The target is a MmcQ/YjbR family DNA-binding protein from Bacteroidales.

Target sequence: MNIEDVRLECVSCHPAVEETFPFDDTNLVMKIGGKMFALLPLDNPDTISLKCDPALAVELRERYAGINPAWHFNKVHWIQIDISSVPDDVIRAQVAMSFSLVADKLTRKAKASLGL

Starting minibinder sequence: SELARRAEALKEIIKERGVELPAEILFNLYDYYEELEAEEEGEGEEKLSEEYLREIEEFLDEVERRIERWLNQ

All structures and binding effects described here are computed predictions, not laboratory measurements.

The replacement Y30->H, in the binder's second helix, is predicted to be tolerated, with about the same binding, so the starting design remains the incumbent, the best so far. Histidine lies against target F23 and M36 as tyrosine does, which suggests that a smaller ring can cover this nonpolar patch.

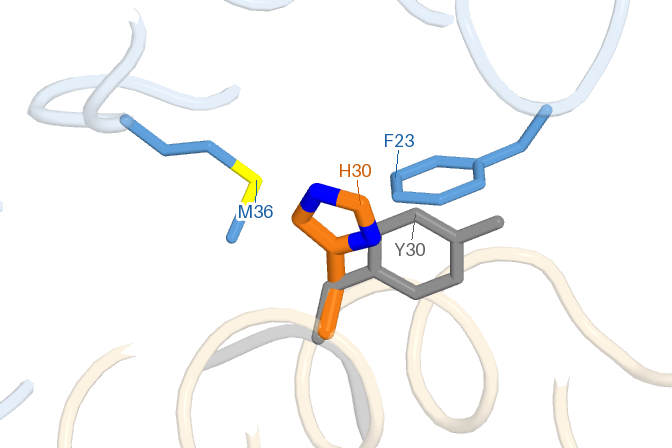
Y30->H beside target F23 and M36, with the old side chain gray, the new one orange and target residues blue. These views use one predicted model apiece and draw its polar contacts as dashes; the description keeps to bonds found in a majority of the models.

With A23->Q, L26->I and E35->I, all in the second helix, computed binding goes down. In the incumbent, A23 and L26 touch target F23, A23 also meets target N27, and E35 forms a salt bridge with target K51. The mutant cannot be placed reliably on the target. Isoleucine cannot pair with lysine's charge, but altered packing could also be responsible.

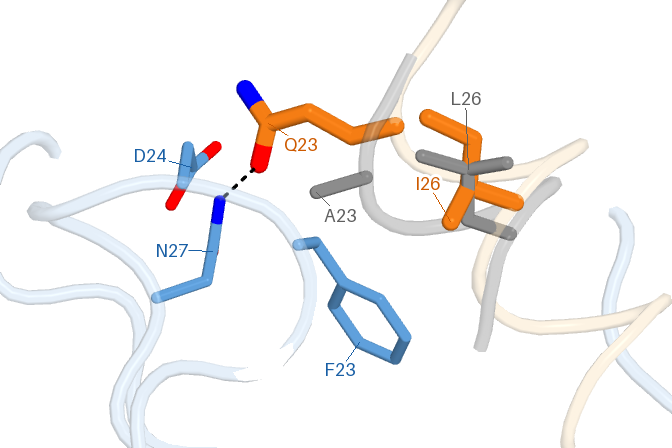
A23->Q and L26->I near target F23, D24 and N27.

The pair D31->M and E37->W is predicted to diminish binding. Binder D31 originally hydrogen-bonds to target N74 and W78, while binder E37 pairs with target K35. Trading both carboxylates for bulky hydrophobic groups probably forfeits these links, although the mutant's position is too uncertain to confirm it.

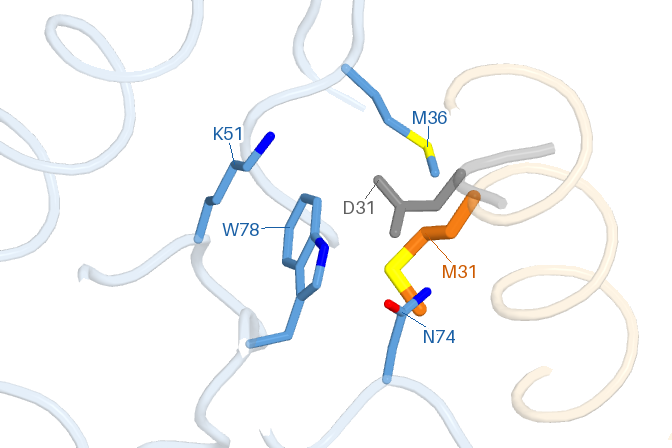
D31->M among target M36, K51, N74 and W78.

A mutant carrying F27->K and E34->K ranks far worse. The incumbent's F27 nestles among target F23, V29, M36, L39 and W78, and its E34 lies against target K35. No dependable complex emerges, but keeping that arrangement would put one positive charge in a hydrophobic pocket and another beside a lysine, both likely costly.

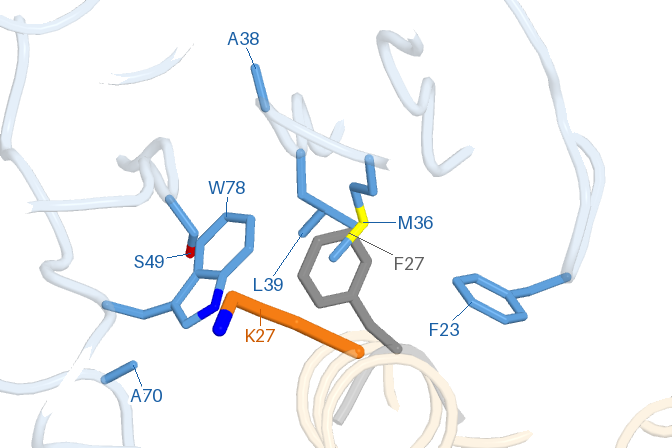
F27->K with target residues including F23, M36, L39 and W78.

In the binder's third helix, W70->Y is predicted to be advantageous, and this mutant becomes the incumbent. Neither ring makes lasting contact with the target, so the contacts do not explain the gain. An effect on the binder's own fold is one possibility.

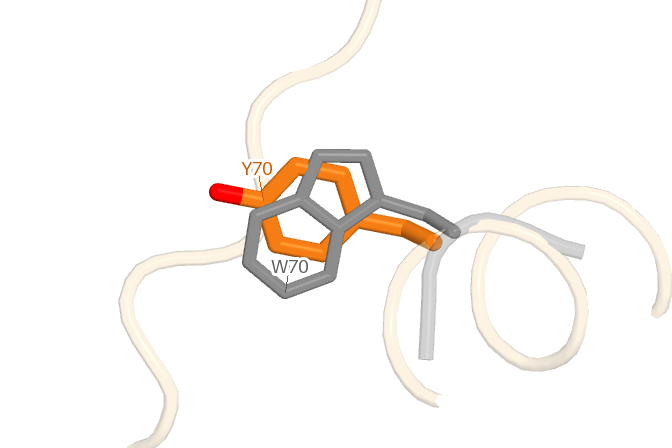
W70->Y, with no target residue near enough to draw.

The modelled interaction gets stronger with E34->D and A38->T, and both are carried forward. The shorter aspartate stays against target K35 and exchanges packing against target M36 for a hydrogen bond to its backbone. Threonine, a helical turn along, reaches target K105, which alanine does not. Binder D31 also gains a salt bridge with target K51, while a few packing contacts elsewhere rearrange. A better polar fit is plausible, though neither replacement can be credited alone.

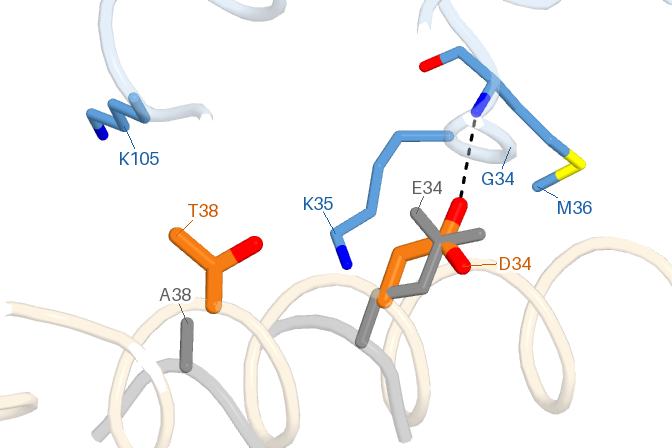
E34->D and A38->T beside target G34, K35, M36 and K105.

Together, D31->L, E35->D and E46->S are predicted to be damaging. Leucine rests against target M36 and W78 but gives up the salt bridge to target K51 and the hydrogen bond to W78. The shortened acid at binder position 35 also loses K51, and serine in the loop loses a marginal contact with target K105. The binder shifts, suggesting that the acids around K51 help hold it in register.

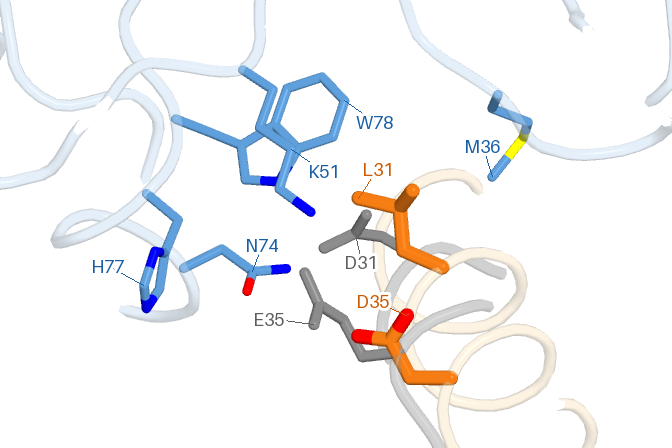
D31->L and E35->D near target M36, K51, N74, H77 and W78.

Under L26->I, F27->Y and Y30->K, computed binding goes down sharply. These three binder positions cover a nonpolar surface formed by target P22, F23, M36, L39 and W78. Burying a hydroxyl at 27 or replacing the ring at 30 with a charged chain could spoil that fit, but the mutant has no trustworthy placement to inspect.

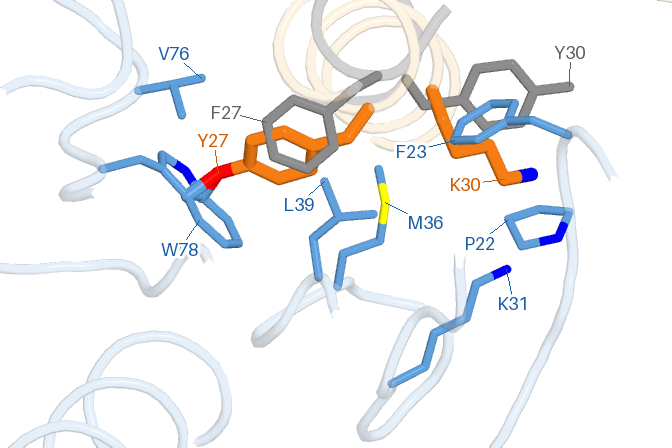
F27->Y and Y30->K with target residues including P22, F23, M36, L39 and W78.

The combination E24->M, Y32->F and D34->E ranks worse than the incumbent. Methionine keeps target H72 but trades target W71 for L39, and phenylalanine picks up target N74. Glutamate retains the backbone hydrogen bond to target M36, so that bond does not account for the difference. The loss of a salt bridge between binder E41 and target K35 may contribute.

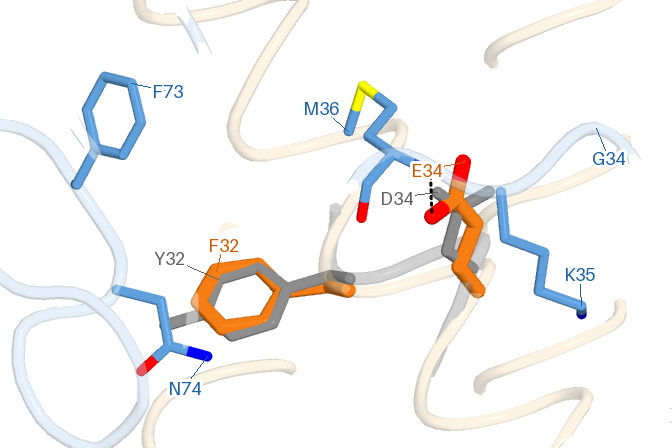
D34->E and Y32->F near target G34, K35, M36, F73 and N74.

When Y30->D accompanies E35->K, the modelled interaction gets weaker. Where tyrosine covers target P22 and M36, aspartate brings a charge against nonpolar F23 and M36. Lysine turns the salt bridge with target K51 into a close approach of like charges, and binder D31 loses its bridge to K51 too. Both replacements look poorly matched to their surroundings.

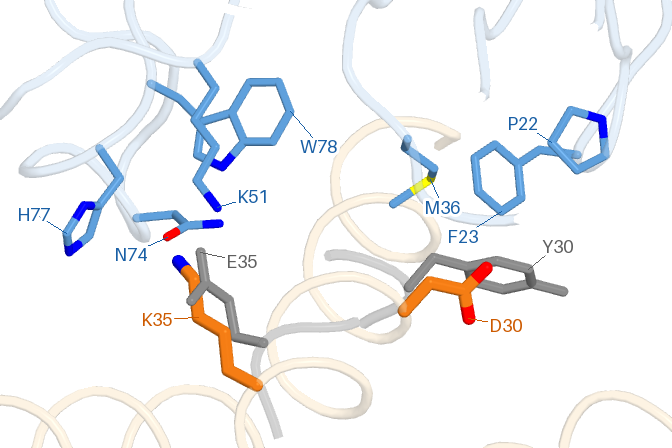
Y30->D and E35->K with target residues including P22, F23, M36 and K51.

The replacements L26->S, E35->K and E43->Q are predicted to diminish binding greatly. Serine still touches target F23 but offers less nonpolar surface than leucine. Lysine lies against target H77, and target K51 loses its salt bridges to binder positions 31 and 35. In the loop, glutamine meets target K105, L106 and T107 instead of R108, apparently without making up for those losses.

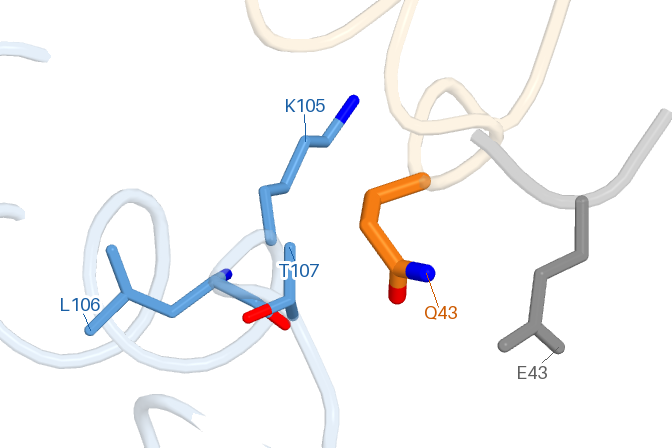
E43->Q near target K105, L106 and T107, with the old binder laid onto the new pose.

A mutant with E24->V, E37->Q and Y52->W ranks much worse. Valine keeps target H72 but loses W71, and neutral glutamine gives up the salt bridge to target K35. In the third helix, tryptophan touches target N74 in place of tyrosine's packing and hydrogen bond with target H77. Each replacement removes an interaction, so the cost may be shared.

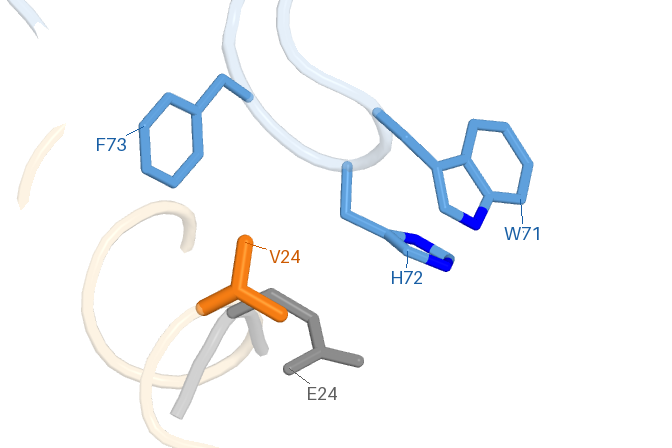
E24->V beside target W71, H72 and F73.

Combining N28->H, Y32->Q and E35->K is predicted to be severely damaging. Histidine preserves the contact with target F73 and adds a hydrogen bond to target N74, which glutamine only grazes. However, the salt bridges to target K51 disappear, as does the bond from binder D34 to the backbone of target M36. These losses seem to outweigh the new hydrogen bond.

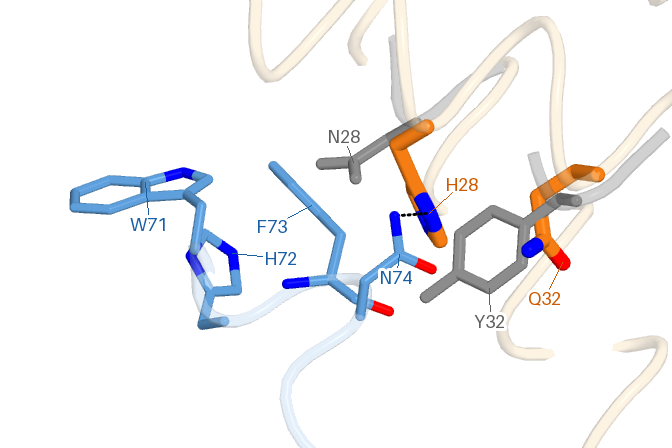
N28->H and Y32->Q near target W71, H72, F73 and N74.

The set E2->R, Y30->H and E46->F is predicted to boost binding and gives the new incumbent. Binder position 2, in the first helix, has no persistent target contact before or after. Histidine covers target F23 and M36, where tyrosine covers P22 and M36. Phenylalanine settles against target K105, which glutamate only brushes, perhaps using the hydrocarbon part of the lysine. Since Y30->H alone is neutral in the starting design, this loop contact is an attractive explanation, but no mutant isolates it.

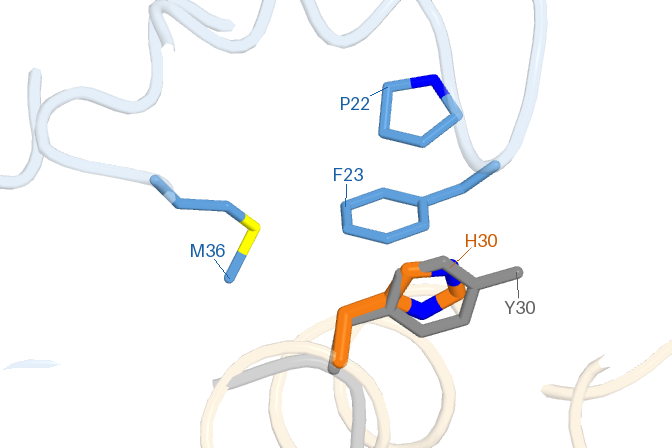
Y30->H beside target P22, F23 and M36.

With F46->Y, computed binding is essentially unchanged, and the incumbent keeps phenylalanine. Tyrosine maintains the contact with target K105 and adds a hydrogen bond to the backbone of target D104, while binder E24 loses one to the backbone of target H72. The gain and loss may cancel.

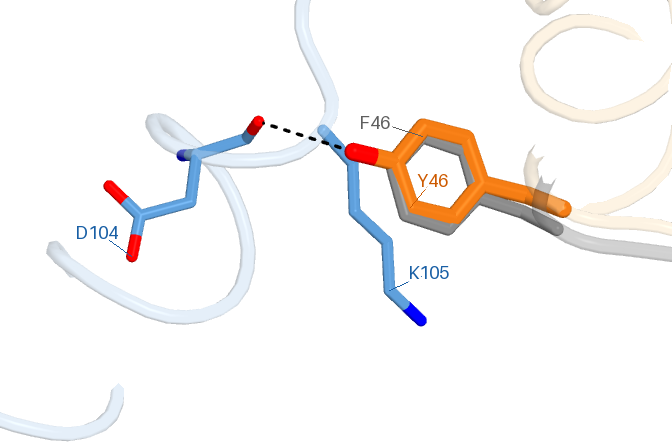
F46->Y beside target D104 and K105.

After D34->I, the modelled interaction gets much weaker. Isoleucine still touches target K35, but its side chain cannot hydrogen-bond to the backbone of target M36. Binder E37 also loses its salt bridge to K35, and binder T38 moves from target K105 to K35. New polar links to target N74 and R108 evidently do not compensate, which points to a need for a polar, probably acidic, group here.

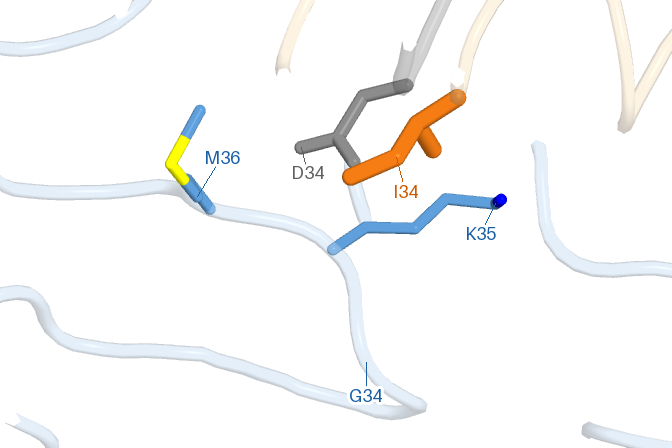
D34->I beside target G34, K35 and M36.

The best design overall carries E2->R, Y30->H, E34->D, A38->T, E46->F and W70->Y. It ranks far better than the start, and its interface is predicted with confidence.

Final sequence: SRLARRAEALKEIIKERGVELPAEILFNLHDYYDELETEEEGEGEFKLSEEYLREIEEFLDEVERRIERYLNQ

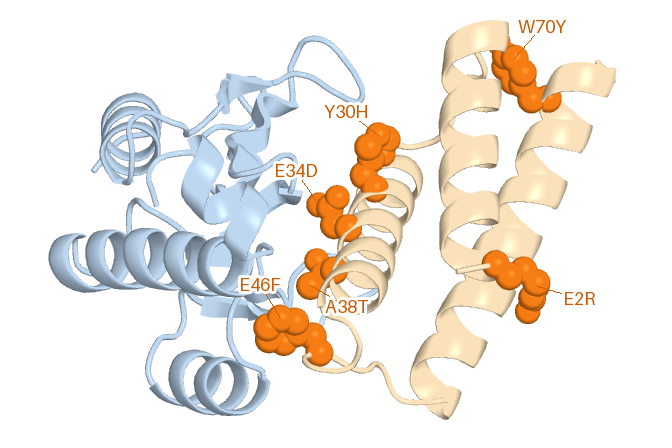
The final complex, with the target pale blue, the binder pale orange and side chains that differ from the start as orange spheres.

The predictions favor a binder whose second helix presents a nonpolar center bordered by acids. Binder F27 sits among target F23, M36, L39, W71 and W78, supported by L26 and by a histidine or tyrosine ring at 30. Binder D31 and E35 pair with target K51, binder E37 and E41 pair with target K35, and binder D34 hydrogen-bonds to the backbone of target M36. Along one edge, binder E24, N28, Y32, Y52 and F59 engage the target loop from W71 to H77. Target K105 is met by binder T38 and an aromatic ring at 46, where phenylalanine and tyrosine serve about equally. Away from the interface, tyrosine is preferred to tryptophan at binder position 70.

The predictions disfavor lysine or tyrosine at binder position 27, charged side chains at 30, and hydrophobic or positive replacements for the acids facing target K35 and K51. The evidence is most direct at position 34, where isoleucine alone greatly lowers computed binding; the other cautions are inferred from mutants with several replacements.